Interviewer: What is the target?

Designer: It is 5,10-methylenetetrahydrofolate reductase, a folate metabolism enzyme, or possibly one domain of it. The site spans helices, strands and loops, mixing charged and hydrophobic side chains.

Interviewer: The target reads: MILTKLVPYNDIKKQLDKKNKIGIVSCNSCAKICGTGGEKEMVKLSERLKKEKYSVVDTDLIGAPCMINQLKKDELKGDTTIVLACVSGIYNLKKIFPKKKIIPGLKTIGLAAIDKNNKPRLIKRLED

The starting antibody Fv, numbered sequentially along each chain, reads: VH: QVKLVQSGAEVKKPGASVKVSCKASGYTFTFYYIAWVRQAPGQGLEWIGEINPKKDSRNYAQKFQGRATMTADTSTSTVYMELSSLRSEDTAVYYCARSEGRGFGLEVWGQGTTVTVSS VL: DIQMTQSPSSLSASVGDRVTITCQASQDIIIFLNWYQQKPGKAPKLLIYYTSYRASGVPSRFSGSGSGTDYTFTISSLQPEDIATYYCQQGYDYSVTFGGGTKVEIK

This is the structural model for those sequences.
């Protein structure tokens, strides 16, 4: 599996304009397991943006956006999409939706395995 | 508490149709797929298809294409699966299950609905 | 469709034994492989998803591993309550498929 970390909120916010119609999509596999995505983290980000008077027009879960077959029937609402997914998921979404403004919401750390406490542990960091 | 409650058992004759319901509660209905899986007596599990209530989109296994129809009612958080042109080999327990995402694990299951097709 | 070949079809083991079940996919499913337990008269229960991640409340004696086409499910110390049929399932393709099942019994 792929280990990720949240991009700091302010770094996401720097890429937004108050007139943007924002969609948020999250990977519901690696990102959910890492606690950086899934329903909870996606809704939390949506609520925070709404509190700061940004226009969040959609939230959606995608099982495995790193799998291009999983994306054939998807659509991205709004003019700007924040993506809670690893680099592979972000790459595929940019490829399928080249006219969308795609903002990465996660930083990819590396390959991970599940430890005895059911938590992801880093095996190999990217650029090793 | 995430829960899927299915409609009761059905007895049908060959050539008829059956419609099984699956009422969801305890989660945001539109965030998740609902899959249908059946199990004939003494047999393994067979995936029929899935529906995404938010996108109003469906995928069916090839074997069931043209016979299975899935619909969702977001106002009641209920999914329906209708199987037409029933045959005796359609006798099975039919389960609905919630998926975390397309092709992902089926974490929450309904109790099952027994459909018996006999002359 | 992706064919899932599950082995063995049945087994008998003693309480405390290590039990191993395998699934082979007809093509690379990367890591989108799930394991279910089903007891007679009950709905299946998800035990393992994403190859190795235990579902909530699943005891640590249940584990999964594998990649590519070859996947393994292990019960490290068989308990009486583990009598069930176990199924693998690939979630990689649009058309989901299950393995044929493995019936586990106590000697």

How are changes judged?

Designer: Each is compared with the template, the best design so far. All structures and effects on binding are computed, not measured.

Interviewer: Does VH lysine 55 to tyrosine, in CDR-H2, make the binder stick better?

Designer: Yes, predicted binding improves, and this becomes the template. The lysine forms salt bridges with the target's Asp60 and Asp74. Tyrosine hydrogen-bonds to Asp60 and the Glu75 backbone and rests against Glu75, which may outweigh the lost charge.

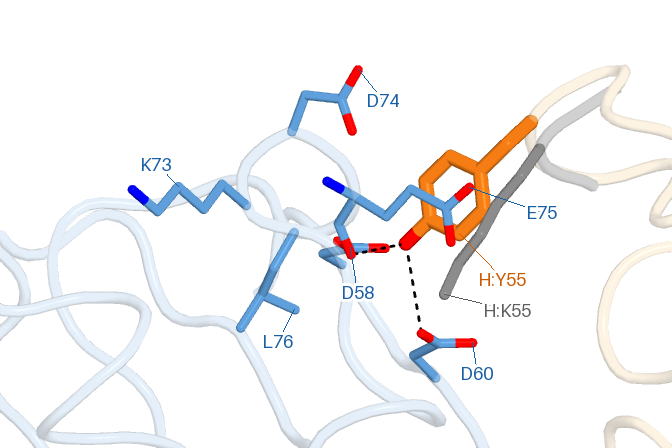
VH lysine 55 to tyrosine near the target's Asp60, Asp74 and Glu75, with the old side chain gray, the new orange and the target blue. Here and below, any dashes link polar atoms that lie close in one sampled model; a bond that most other predictions lack is treated as absent in the text.

Interviewer: Would VH glutamate 100 to glutamine, in CDR-H3, be preferred?

Designer: Yes, it is predicted to bind better and is kept. The salt bridge to the target's Lys32 goes, but glutamine still bonds to Asn28 and meets Gly63. The pose shifts, so the gain may be spread around.

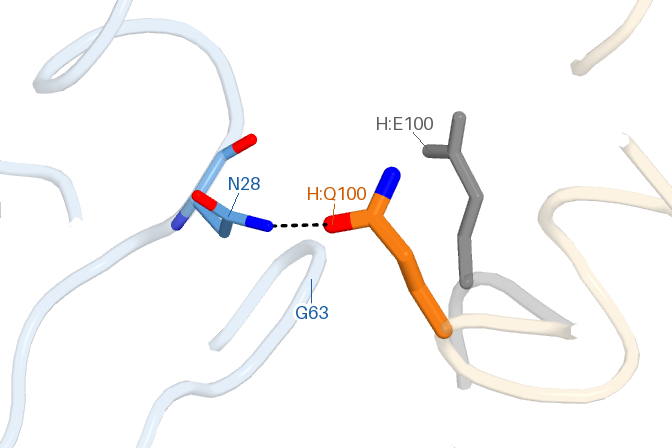
VH glutamate 100 to glutamine by the target's Asn28 and Gly63, the old binder overlaid on the new pose.

Interviewer: Would VL glycine 91 to tyrosine, in CDR-L3, lose grip?

Designer: No, modelled grip stays about the same, so the template stands. Glycine's backbone bonds to the target's Gln70, whereas tyrosine only grazes Met67 and Gln70. Contacts gained and lost as the pose moves may cancel.

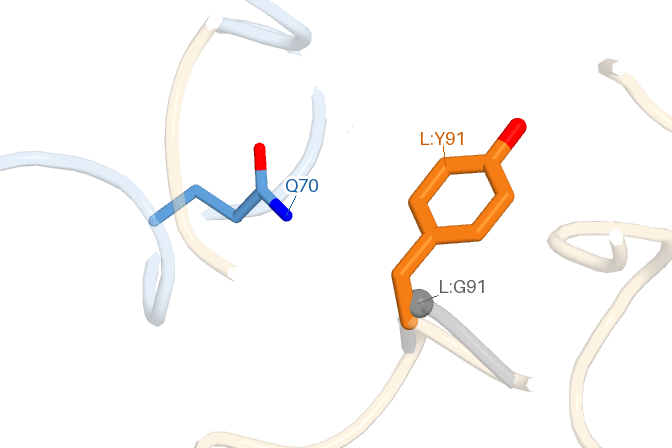
VL glycine 91 to tyrosine by the target's Gln70, the old binder overlaid on the new pose.

Interviewer: Should I prioritize VH phenylalanine 31 to leucine, arginine 102 to lysine and phenylalanine 104 to proline, with VL serine 95 to proline?

Designer: Yes, predicted binding rises, and all four carry forward. In CDR-H1, Leu31 keeps the target's Glu39, Met42 and Asp60 but releases Thr59 and Leu61. In CDR-H3, Lys102 moves a hydrogen bond from the target's Asn69 to Gln70, and Pro104 retains only Gly63. VL position 95 has no lasting contact either way. The pose shifts, and no single change can be credited.

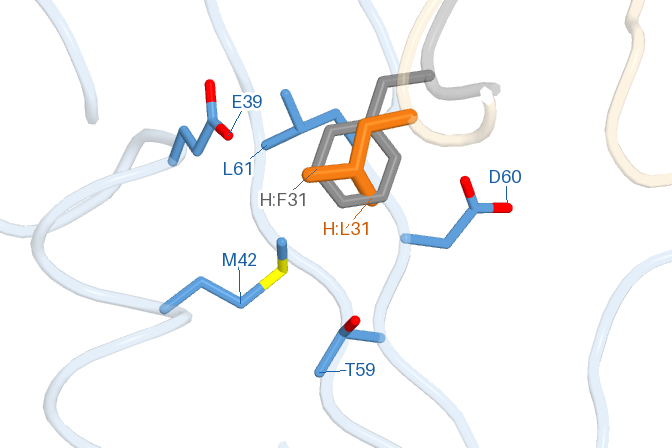
VH phenylalanine 31 to leucine near the target's Glu39, Met42 and Asp60.

Interviewer: Does VL tyrosine 50 to phenylalanine, in CDR-L2, reduce affinity?

Designer: No, computed affinity seems steady, and the template stays. Both rings touch the target's Met1 and Cys30, and phenylalanine adds Ser29 and Ile33. The hydroxyl appears dispensable.

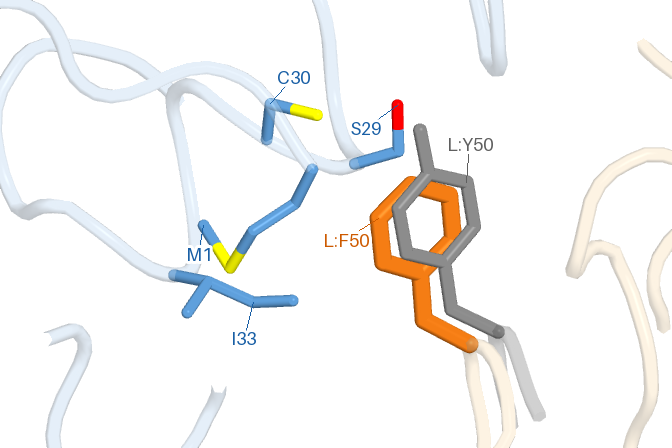
VL tyrosine 50 to phenylalanine among the target's Met1, Ser29, Cys30 and Ile33.

Interviewer: Would VH tyrosine 32 to asparagine, serine 57 to glycine and glycine 103 to histidine, with VL aspartate 93 to serine, bind less well?

Designer: Yes, far less well in the prediction. Hydrogen bonds disappear from VH position 32 to the target's Glu39, VH 57 to Glu75, and VL 93 to Asn69. VH His103 leans on the target's Gln70, apparently too little compensation.

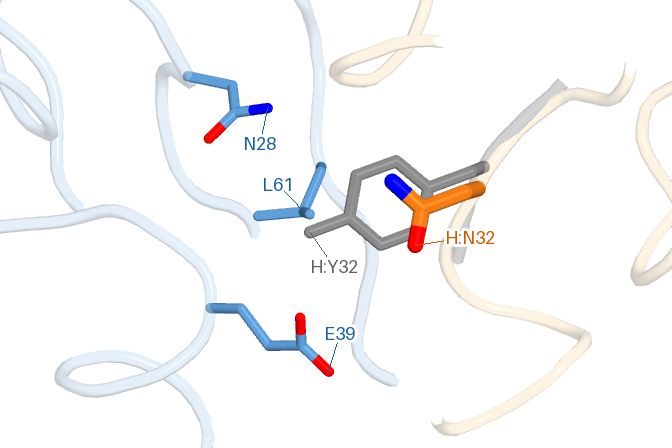
VH tyrosine 32 to asparagine near the target's Glu39 and Leu61.

Interviewer: Does VH leucine 31 to aspartate improve binding?

Designer: No, predicted binding is much worse. Leucine nestles against the target's Glu39, Met42 and Asp60. Aspartate puts negative charge beside those two acids, probably replacing packing with repulsion.

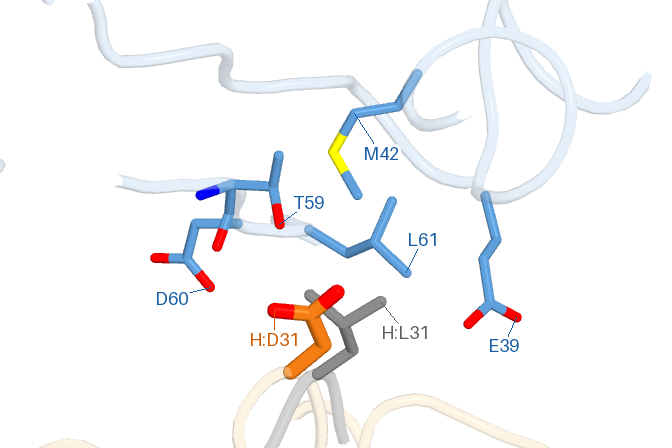
VH leucine 31 to aspartate near the target's Glu39, Met42 and Asp60.

Interviewer: Would VH leucine 31 to methionine, with VL tyrosine 50 to aspartate and tyrosine 92 to threonine, be preferred?

Designer: Yes, the trio is predicted to bind better and becomes the template. VH Met31 trades the target's Glu39 for Leu61, a plausible partner for a flexible hydrophobic chain. VL Asp50 exchanges ring packing for a hydrogen bond to the target's Ser29. VL Thr92 keeps the target's Met67 and adds a backbone bond to Gln70. This step cannot separate their contributions.

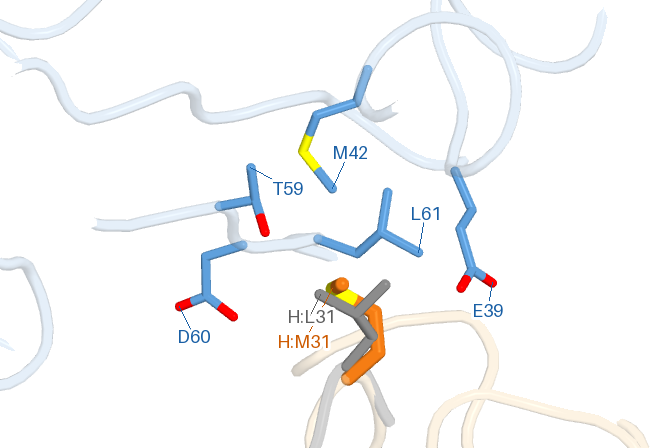
VH leucine 31 to methionine near the target's Met42, Asp60 and Leu61.

Interviewer: Would VH asparagine 52 to lysine and serine 57 to tyrosine, with VL isoleucine 30 to leucine and arginine 54 to serine, lose grip?

Designer: Yes, modelled grip loosens sharply. Both VH positions give up bonds to the target's Glu75, lysine turning to Asp60 and Leu61, tyrosine to Lys72. VL position 54 loses its bonds to the target's Lys116 and Asn118, and VL 30 a faint touch on Met67. The new contacts seem poor replacements.

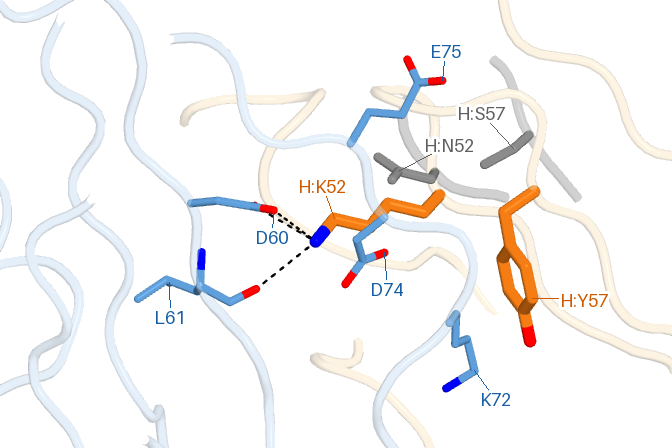
VH asparagine 52 to lysine and serine 57 to tyrosine near the target's Asp60, Lys72 and Glu75.

Interviewer: Should I prioritize VH tyrosine 55 to valine and proline 104 to threonine, with VL aspartate 50 to glutamate and glycine 91 to tyrosine?

Designer: No, predicted binding falls steeply. In the template these positions touch the target's Asp58, Glu75, Gln70 and Ser29. The variant cannot be placed reliably, so its contacts offer no explanation.

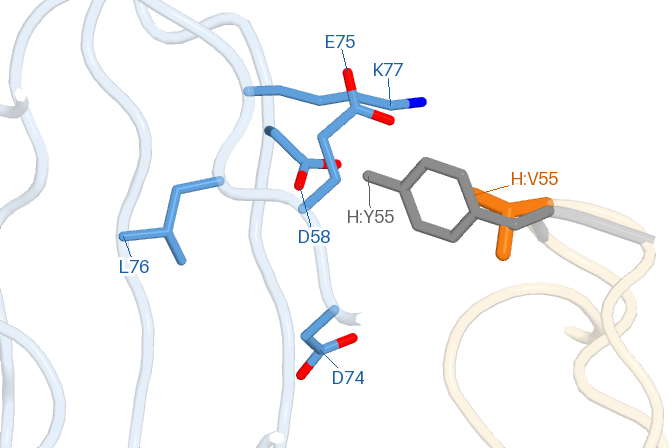
VH tyrosine 55 to valine with the target's Asp58, Asp74 and Glu75.

Interviewer: Do VH serine 57 to asparagine, glycine 101 to asparagine and proline 104 to aspartate, with VL aspartate 50 to leucine, reduce affinity?

Designer: Yes, computed affinity seems to decrease. VH Asn57 keeps the bond to the target's Glu75, and position 101 remains marginal. VH Asp104 leaves the target's Gln70 to bond with Asn28 and Lys32. VL Leu50 swaps its hydrogen bond for packing against the target's Ser29 and Ile33. Bonds lost elsewhere, to Glu39 and Glu75, may contribute.

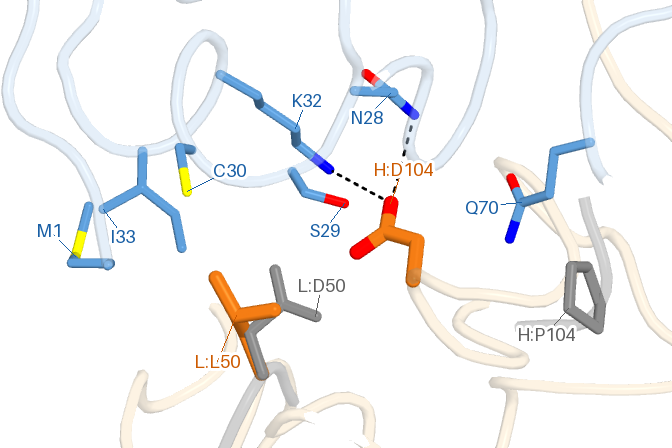
VL aspartate 50 to leucine and VH proline 104 to aspartate near the target's Asn28, Ser29, Lys32 and Ile33.

Interviewer: Would VL threonine 92 to tyrosine bind less well?

Designer: Yes, the prediction is far worse. This reversion still touches the target's Met67 but loses the backbone bond to Gln70, suggesting the smaller threonine lets CDR-L3 sit properly.

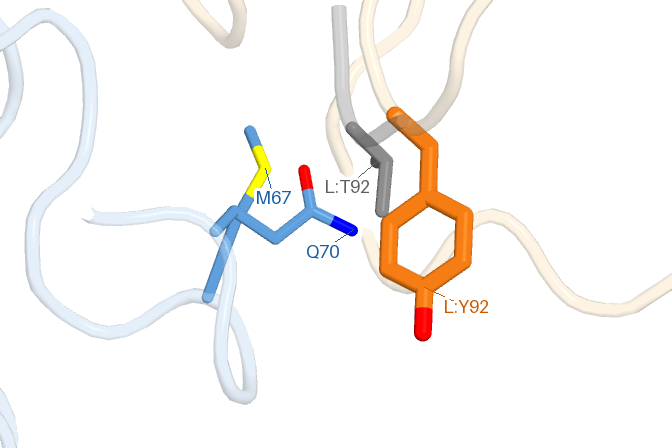
VL threonine 92 to tyrosine by the target's Met67 and Gln70.

Interviewer: Does VL serine 52 to isoleucine, in CDR-L2, help it stick?

Designer: No, predicted binding worsens greatly. Serine lies against the target's Ile114, while isoleucine finds no stable partner. Perhaps the branched side chain does not fit.

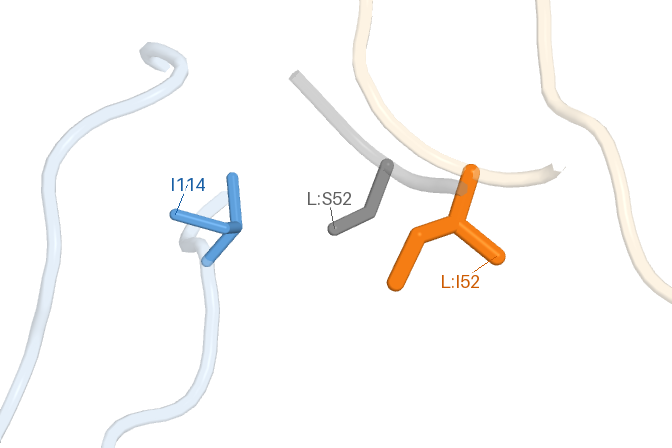
VL serine 52 to isoleucine by the target's Ile114.

Interviewer: Would neighboring VL tyrosine 53 to arginine be preferred?

Designer: No, the template is predicted to bind far better. Tyrosine covers the target's Ile33, Ile114 and Asn118, and arginine only Ile33. A flat ring likely suits this largely hydrophobic patch better than a charged chain.

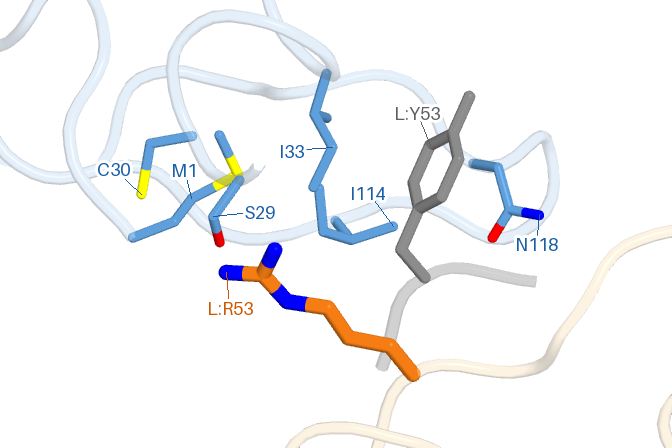
VL tyrosine 53 to arginine near the target's Ile33, Ile114 and Asn118.

Interviewer: Would VH tyrosine 55 to phenylalanine, with VL tyrosine 53 to isoleucine and tyrosine 94 to histidine, lose grip?

Designer: Yes, modelled grip loosens greatly. VH Phe55 touches the target's Asp74, Glu75 and Lys77 but has no hydroxyl for Asp58. VL Ile53 keeps both target isoleucines but loses Asn118. VL His94 gains a bond to the target's Gln70, where tyrosine only brushes Asn69. Either loss could matter.

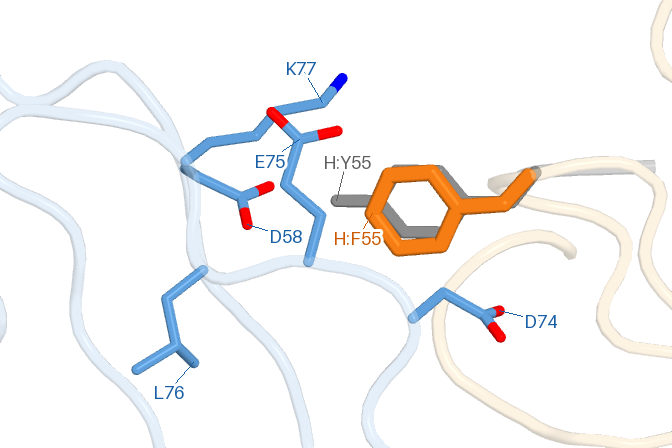
VH tyrosine 55 to phenylalanine near the target's Asp58, Asp74, Glu75 and Lys77.

Interviewer: Should I prioritize VL phenylalanine 32 to tyrosine, in CDR-L1?

Designer: No, predicted binding drops sharply. Both rings meet the target's Ala64, Cys66 and Met67, so contacts do not explain it. Burying a hydroxyl there might be costly.

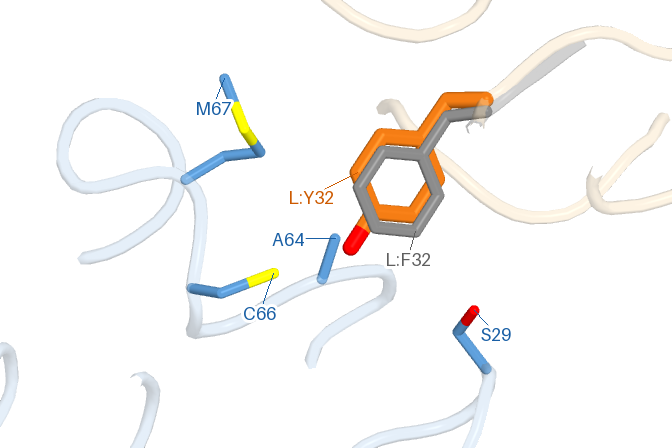
VL phenylalanine 32 to tyrosine by the target's Ala64, Cys66 and Met67.

Interviewer: Does VH glycine 101 to serine, in CDR-H3, reduce affinity?

Designer: Yes, computed affinity seems to plunge, with no dependable pose. Glycine only skims the target's Asn28, Leu61 and Gly63. The loop may need its flexibility or small size.

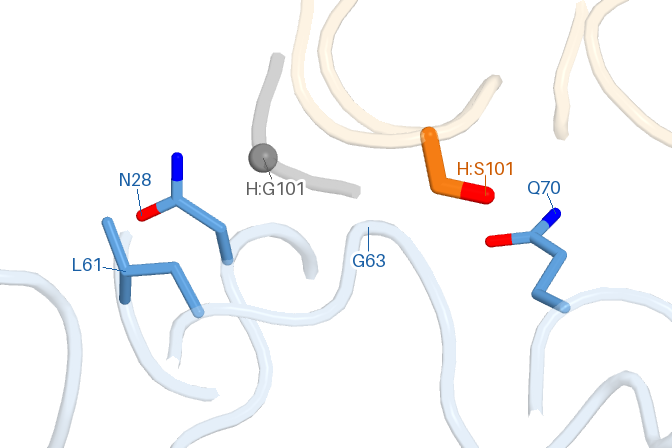
VH glycine 101 to serine near the target's Asn28, Leu61 and Gly63, overlaid on the template's pose.

Interviewer: Which design comes out best?

Designer: The template that adds VH Met31 and VL Asp50 and Thr92 to the earlier kept changes. It is predicted to bind far better than the start, with a confidently modelled interface.

Its sequence is: VH: QVKLVQSGAEVKKPGASVKVSCKASGYTFTMYYIAWVRQAPGQGLEWIGEINPKYDSRNYAQKFQGRATMTADTSTSTVYMELSSLRSEDTAVYYCARSQGKGPGLEVWGQGTTVTVSS VL: DIQMTQSPSSLSASVGDRVTITCQASQDIIIFLNWYQQKPGKAPKLLIYDTSYRASGVPSRFSGSGSGTDYTFTISSLQPEDIATYYCQQGTDYPVTFGGGTKVEIK

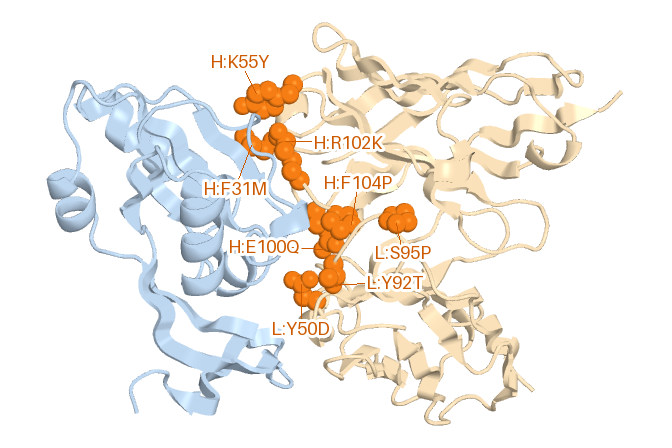
The final complex, target pale blue and binder pale orange, with side chains differing from the start as orange spheres.

Interviewer: What does this target want from a binder?

Designer: On VH, the predictions favor an uncharged, hydrophobic residue at 31 against the target's Met42 and Leu61, tyrosine at 55 by Asp58 and Glu75, glutamine at 100 by Asn28, and glycine at 101. With less direct evidence, they favor keeping VH Tyr32, Asn52, Ser57 and Lys102 bonded to the target's acids.

On VL, they favor phenylalanine at 32 and threonine at 92 around the target's Met67, and serine at 52 and tyrosine at 53 around Ile114. They disfavor an acid at VH 31, extra bulk at VL 52 or 92, arginine at VL 53 and a hydroxyl on the VL 32 ring.